The binder covers a largely aromatic surface on a NIPSNAP domain-containing protein from an Actinomycetes bacterium, where strands, helices and loops meet.

Target sequence: MARAFEISIWKPHAGKRTECLNRMKEWREVSLKAGVSSYEILAGSAGKDVNNIVIIQGFKGLADNGAVNETFFSNPDVVALWQKWQHDVIADLVSHDLYEEEA

Starting binder: PLPPFFEALFLLGFRMALQFERALAELGLEDDEEEARRFAELMSEHMRRAAERGEPFDMERVVRDFRRLQ

Every structure here, and every gain, loss or lack of change in binding, is a computational estimate rather than a measurement. Each candidate carries a pair of binder substitutions and is compared with the template, the best design so far.

What does F14L/A40L do to the starting binder? This candidate is predicted to bind much more tightly and becomes the template. In the binder's second helix, Leu14 keeps the phenylalanine's packing on target His96 and its backbone hydrogen bond to target Glu6. Leu40, in the third helix, only grazes target Trp82. Such similar contacts do not explain the gain.

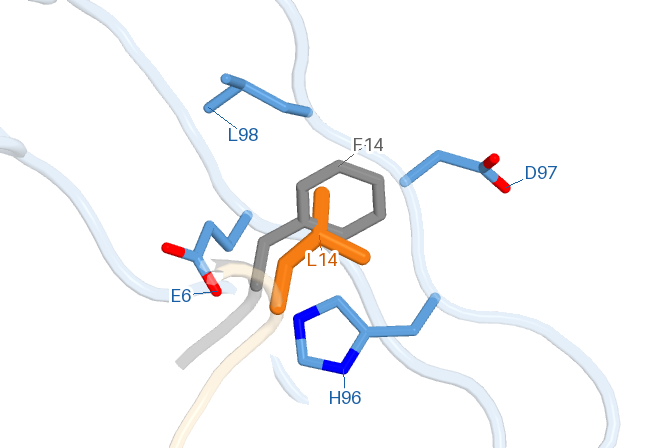
F14L beside target Glu6 and His96, with the old side chain gray, the new one orange and target residues blue. The close-ups each come from a single predicted structure, whose polar contacts are dashed; only those that persist from model to model count as bonds in the text.

How does F10L/L12V fare? It is predicted to bind much more weakly, and no reliable complex emerges. In the template's first helix, Phe10 rests on target Trp10, Leu93 and His96, while Leu12 meets target Trp27 and Trp82. Shrinking both may leave these nonpolar patches poorly covered.

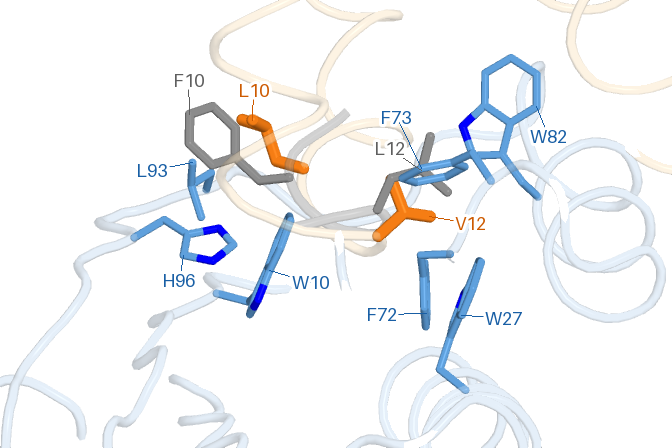
F10L and L12V with target Trp10, Trp27, Trp82, Leu93 and His96.

And F10H/L12I, at the same positions? Weaker binding is predicted. His10 keeps the phenylalanine's partners and adds a hydrogen bond to target His96. Ile12 reaches target Phe72 and Val78, but binder Leu11 loses target Met24. The new contacts may not repay a more polar ring and a side chain branched close to the helix backbone.

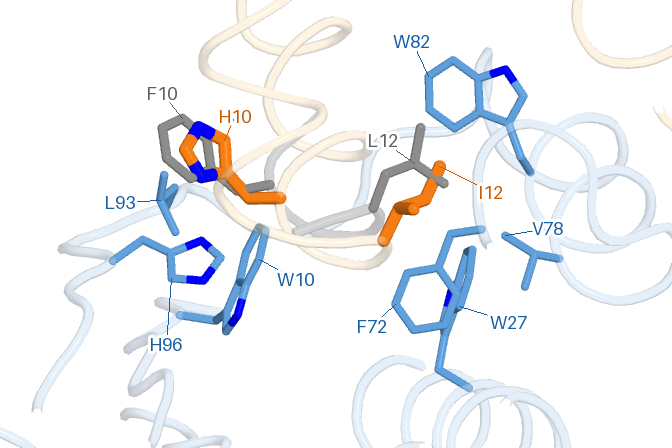
F10H and L12I among target Trp10, Trp27, Phe72, Val78 and His96.

What follows from E7S/L14A? The candidate is predicted to bind more weakly. Binder Glu7 sits near the like charge of target Asp92, but also packs on target Leu93 and hydrogen-bonds to its backbone. Serine removes the repulsion yet hardly reaches the surface. Ala14 keeps the leucine's partners with less bulk, so either shortening could be responsible.

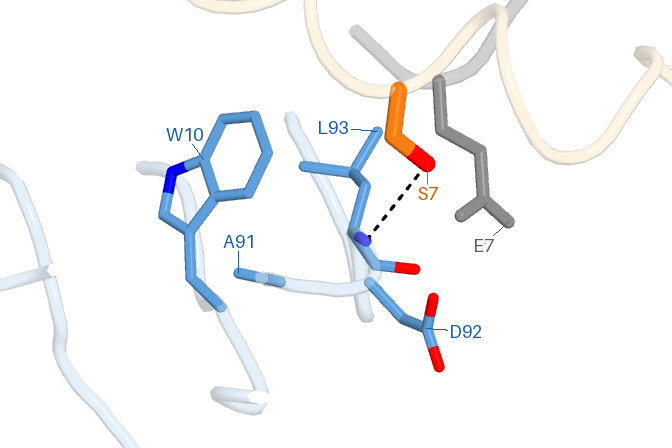
E7S near target Trp10, Ala91, Asp92 and Leu93.

Where does L14I/F57Y leave the design? It is expected to bind more weakly. Ile14 spreads its packing to target Glu6, Asp97 and Leu98, and Tyr57, in a binder loop, stays on target Phe73. These contacts offer no clear cause, though isoleucine generally suits a helix less well than leucine.

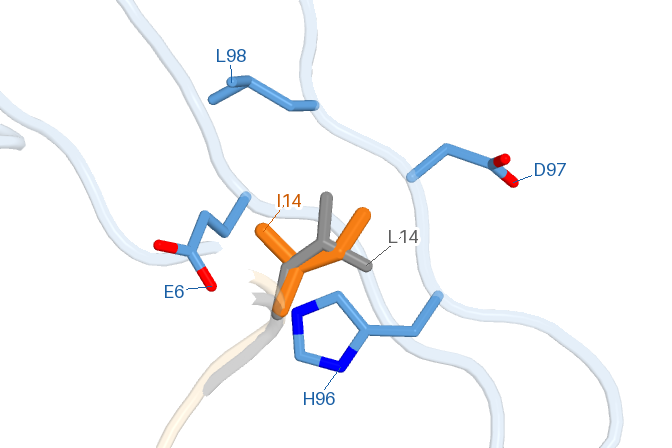
L14I beside target Glu6, His96, Asp97 and Leu98.

What happens with A8L/F10Y? Predicted binding weakens. Leu8, in the first helix, adds target Gln86 to the alanine's contact with Trp82. Tyr10 retains the ring's packing and gains a backbone hydrogen bond to target His96. The loss is not evident from the contacts, although the extra bulk or hydroxyl may fit poorly.

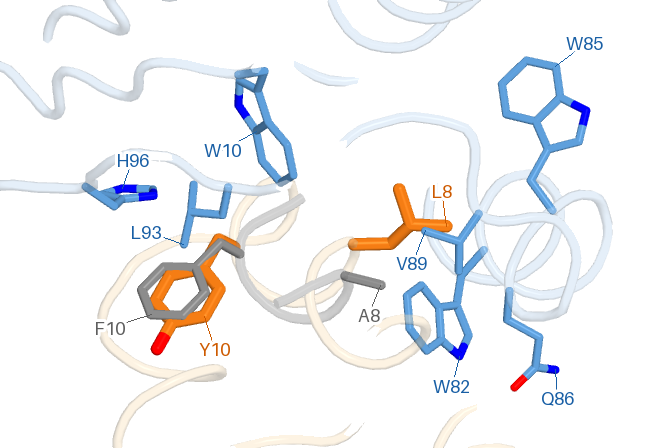
A8L and F10Y with target Trp10, Trp82, Gln86, Leu93 and His96.

How does the binder respond to L9Q/S44A? It is predicted to bind far more weakly, with no dependable placement on the target. In the template, Leu9 packs on target Trp82, and Ser44, in the third helix, hydrogen-bonds to target Trp82 and Gln86. Making one polar and removing the other's hydroxyl plausibly undermines that tryptophan's support from both helices.

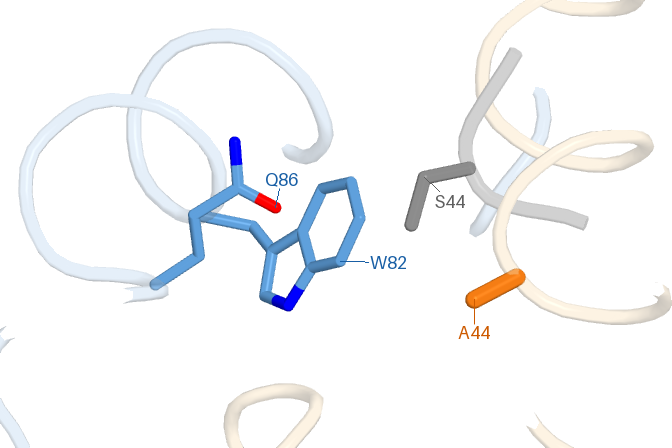
S44A beside target Trp82 and Gln86.

What comes of A8Q/E41D? This candidate is predicted to bind more tightly and is the new template. Gln8 still packs on target Trp82, but also reaches Val89 and hydrogen-bonds to the backbone of Ala91. In the binder's third helix, Asp41 hydrogen-bonds to target His87, which the glutamate only brushed. Either polar contact could contribute.

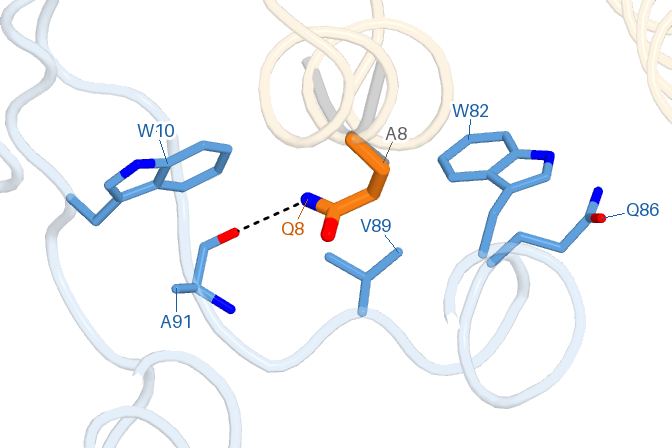
A8Q among target Trp82, Val89 and Ala91.

What is the effect of F10S/R48V? The prediction is weaker binding. Ser10 keeps the same target neighbours and hydrogen-bonds to His96, but offers far less nonpolar surface than phenylalanine, a likely cost. Val48, in the third helix, adds target Val79 to the arginine's contact with Gln83, while binder Asp41 loses its bond to target His87.

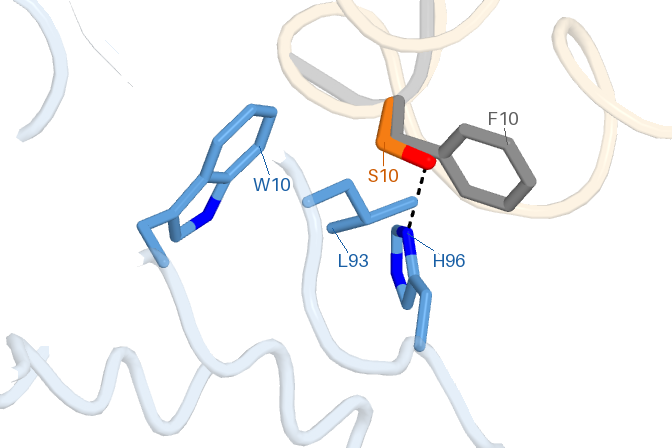
F10S with target Trp10, Leu93 and His96.

How does E7Q/L12M compare? It is predicted to bind more weakly than the template. Gln7 keeps its hold on target Leu93 without the repulsion from Asp92. Met12 extends beyond target Trp27 and Trp82 to Phe72, Phe73 and Val78. Both changes look reasonable, and the contacts leave the decline unexplained, though methionine's flexibility may carry a cost.

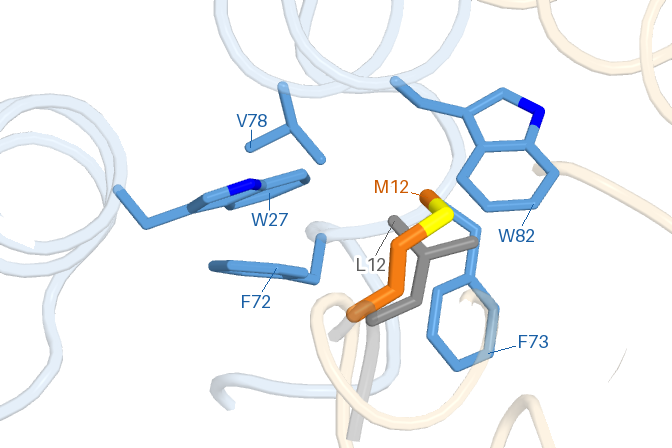
L12M among target Trp27, Phe72, Phe73, Val78 and Trp82.

What about L11I/M16V? This pair is expected to bind more weakly. Ile11, in the first helix, keeps target Trp10, Met24 and Trp27 and adds Trp82. Val16, in the second, still touches target Phe73, but binder Arg15 loses that ring and Asp41 loses its bond to target His87. The shorter valine may support the Phe73 patch less well.

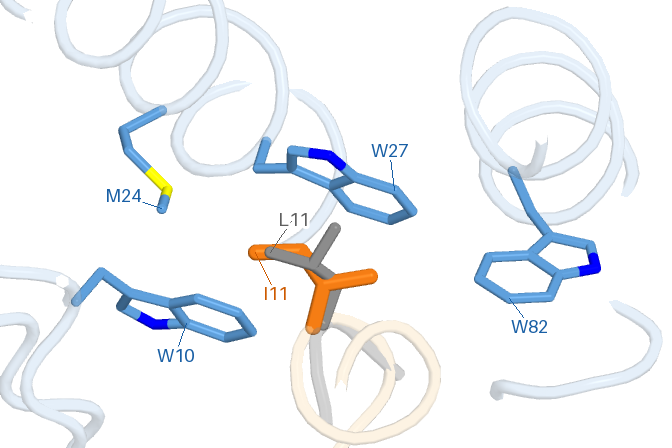
L11I with target Trp10, Met24, Trp27 and Trp82.

What does L12W/E55M bring? Much weaker binding is predicted. Trp12 adds target Phe72 and Phe73, and Met55 keeps the binder loop's backbone hydrogen bond to target Ser74. However, binder Gln8 loses target Val89 and Ala91, and Arg15 loses target Asn69. The large indole may push neighbouring binder residues out of place.

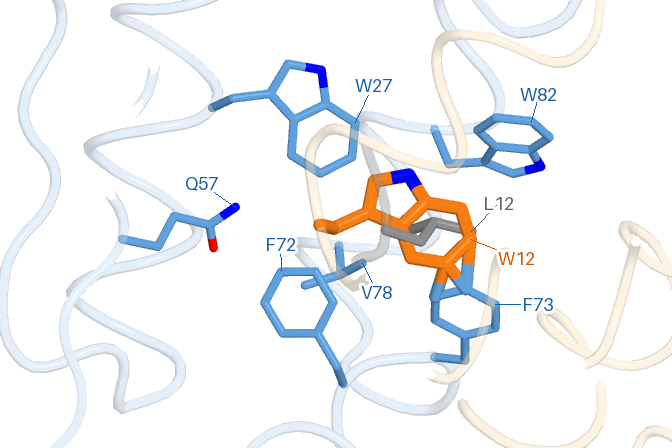
L12W among target Trp27, Phe72, Phe73 and Trp82.

How does L11I/S44T turn out? It is predicted to bind more tightly and takes over as template. Ile11 again adds target Trp82. Thr44 preserves the serine's hydrogen bonds to target Trp82 and Gln86 and, with its extra methyl, also packs on Trp82 and Gln83. The gain comes despite lost contacts, including binder Asp41's bond to target His87. Since L11I also appears in a weaker candidate, its partner substitution evidently matters.

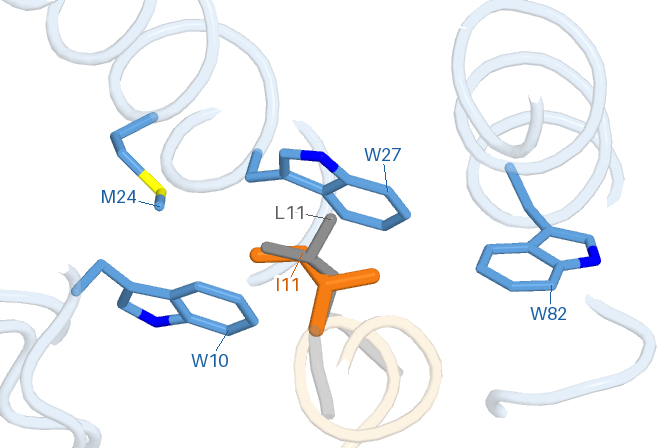
L11I beside target Trp10, Met24, Trp27 and Trp82.

What results from R15K/F57M? The candidate is predicted to bind more weakly. Lys15, in the second helix, reproduces the arginine's packing on target Asn69 and Phe73 and its salt bridge to Glu70. Met57 only skims target Phe73, where phenylalanine packed against it. That lost ring contact is the likelier cause.

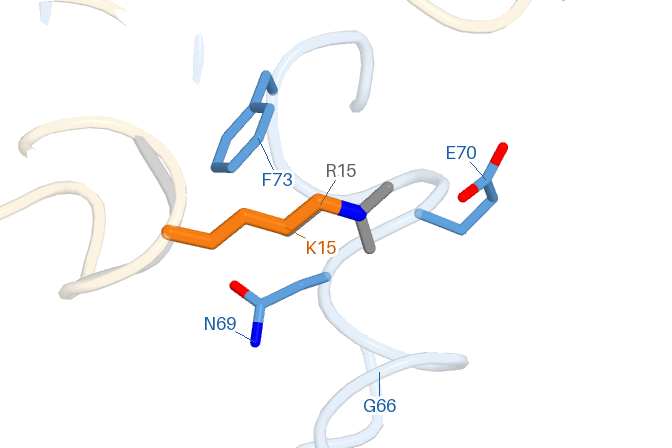
R15K near target Asn69, Glu70 and Phe73.

And Q8N/L12I? Predicted binding is far weaker. Asn8 still touches target Val89 but loses the hydrogen bond to the Ala91 backbone, presumably because it is too short. Ile12 adds target Phe72 and Phe73, and binder Asp41 regains target His87, yet these additions do not compensate.

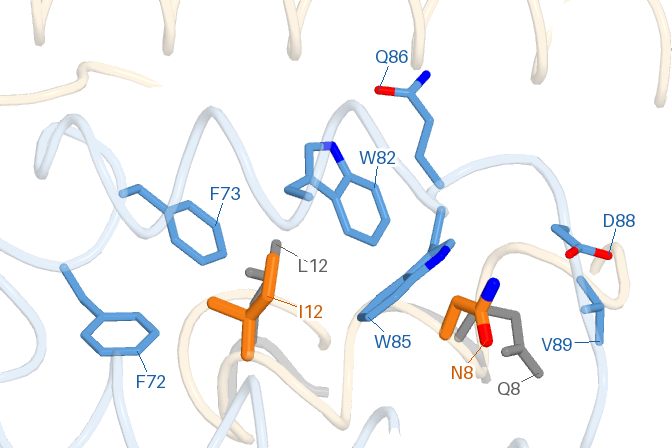
Q8N and L12I with target Phe72, Phe73, Trp82 and Val89.

What happens under I11V/F57Q? The design is expected to bind much more weakly, and its position on the target is uncertain. Valine trims the side chain lying among target Trp10, Met24, Trp27 and Trp82, while glutamine replaces the ring on target Phe73 with an amide. Both plausibly sacrifice nonpolar packing.

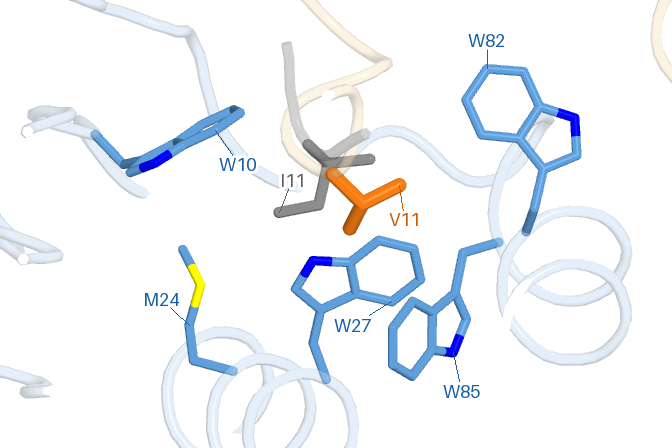
I11V among target Trp10, Met24, Trp27 and Trp82.

How does A50Y/F57N do? It is predicted to bind far more weakly, without a trustworthy modelled complex. Binder Ala50, in the third helix, lies just within reach of target Ser74, and tyrosine may crowd that spot. Asn57 also gives up the aromatic contact with target Phe73.

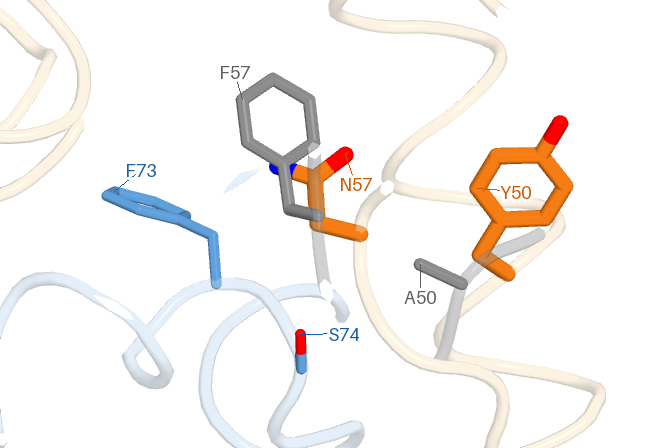
A50Y and F57N near target Phe73 and Ser74.

The best design combines F14L/A40L, A8Q/E41D and L11I/S44T. It has a confidently modelled interface and is predicted to bind much more tightly than the start.

Final binder: PLPPFFEQLFILGLRMALQFERALAELGLEDDEEEARRFLDLMTEHMRRAAERGEPFDMERVVRDFRRLQ

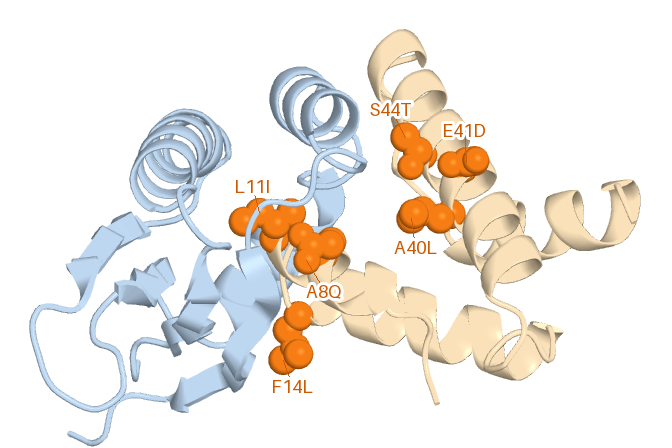
The final complex, with the target pale blue, the binder pale orange and side chains that differ from the start as orange spheres.

Because substitutions come in pairs, preferences at single positions remain inferences. The predictions favor a nonpolar core in the binder's first helix: Phe10 on target Trp10, Leu93 and His96, Leu9 on Trp82, and Ile11 and Leu12 against Trp27 and Trp82. Beyond it, they favor binder Leu14 on target His96, and Met16 and Phe57 on target Phe73, with Met47 bridging target Phe73, Val79 and Trp82.

Around this core, they favor polar groups with the right reach: binder Gln8 to the target Ala91 backbone, a small hydroxyl-bearing side chain such as Thr44 to target Trp82 and Gln86, and Arg15 to target Glu70. They argue against shrinking the core, making it more polar, or replacing binder Phe10, Leu12 or Phe57, even when the replacement touches more of the target.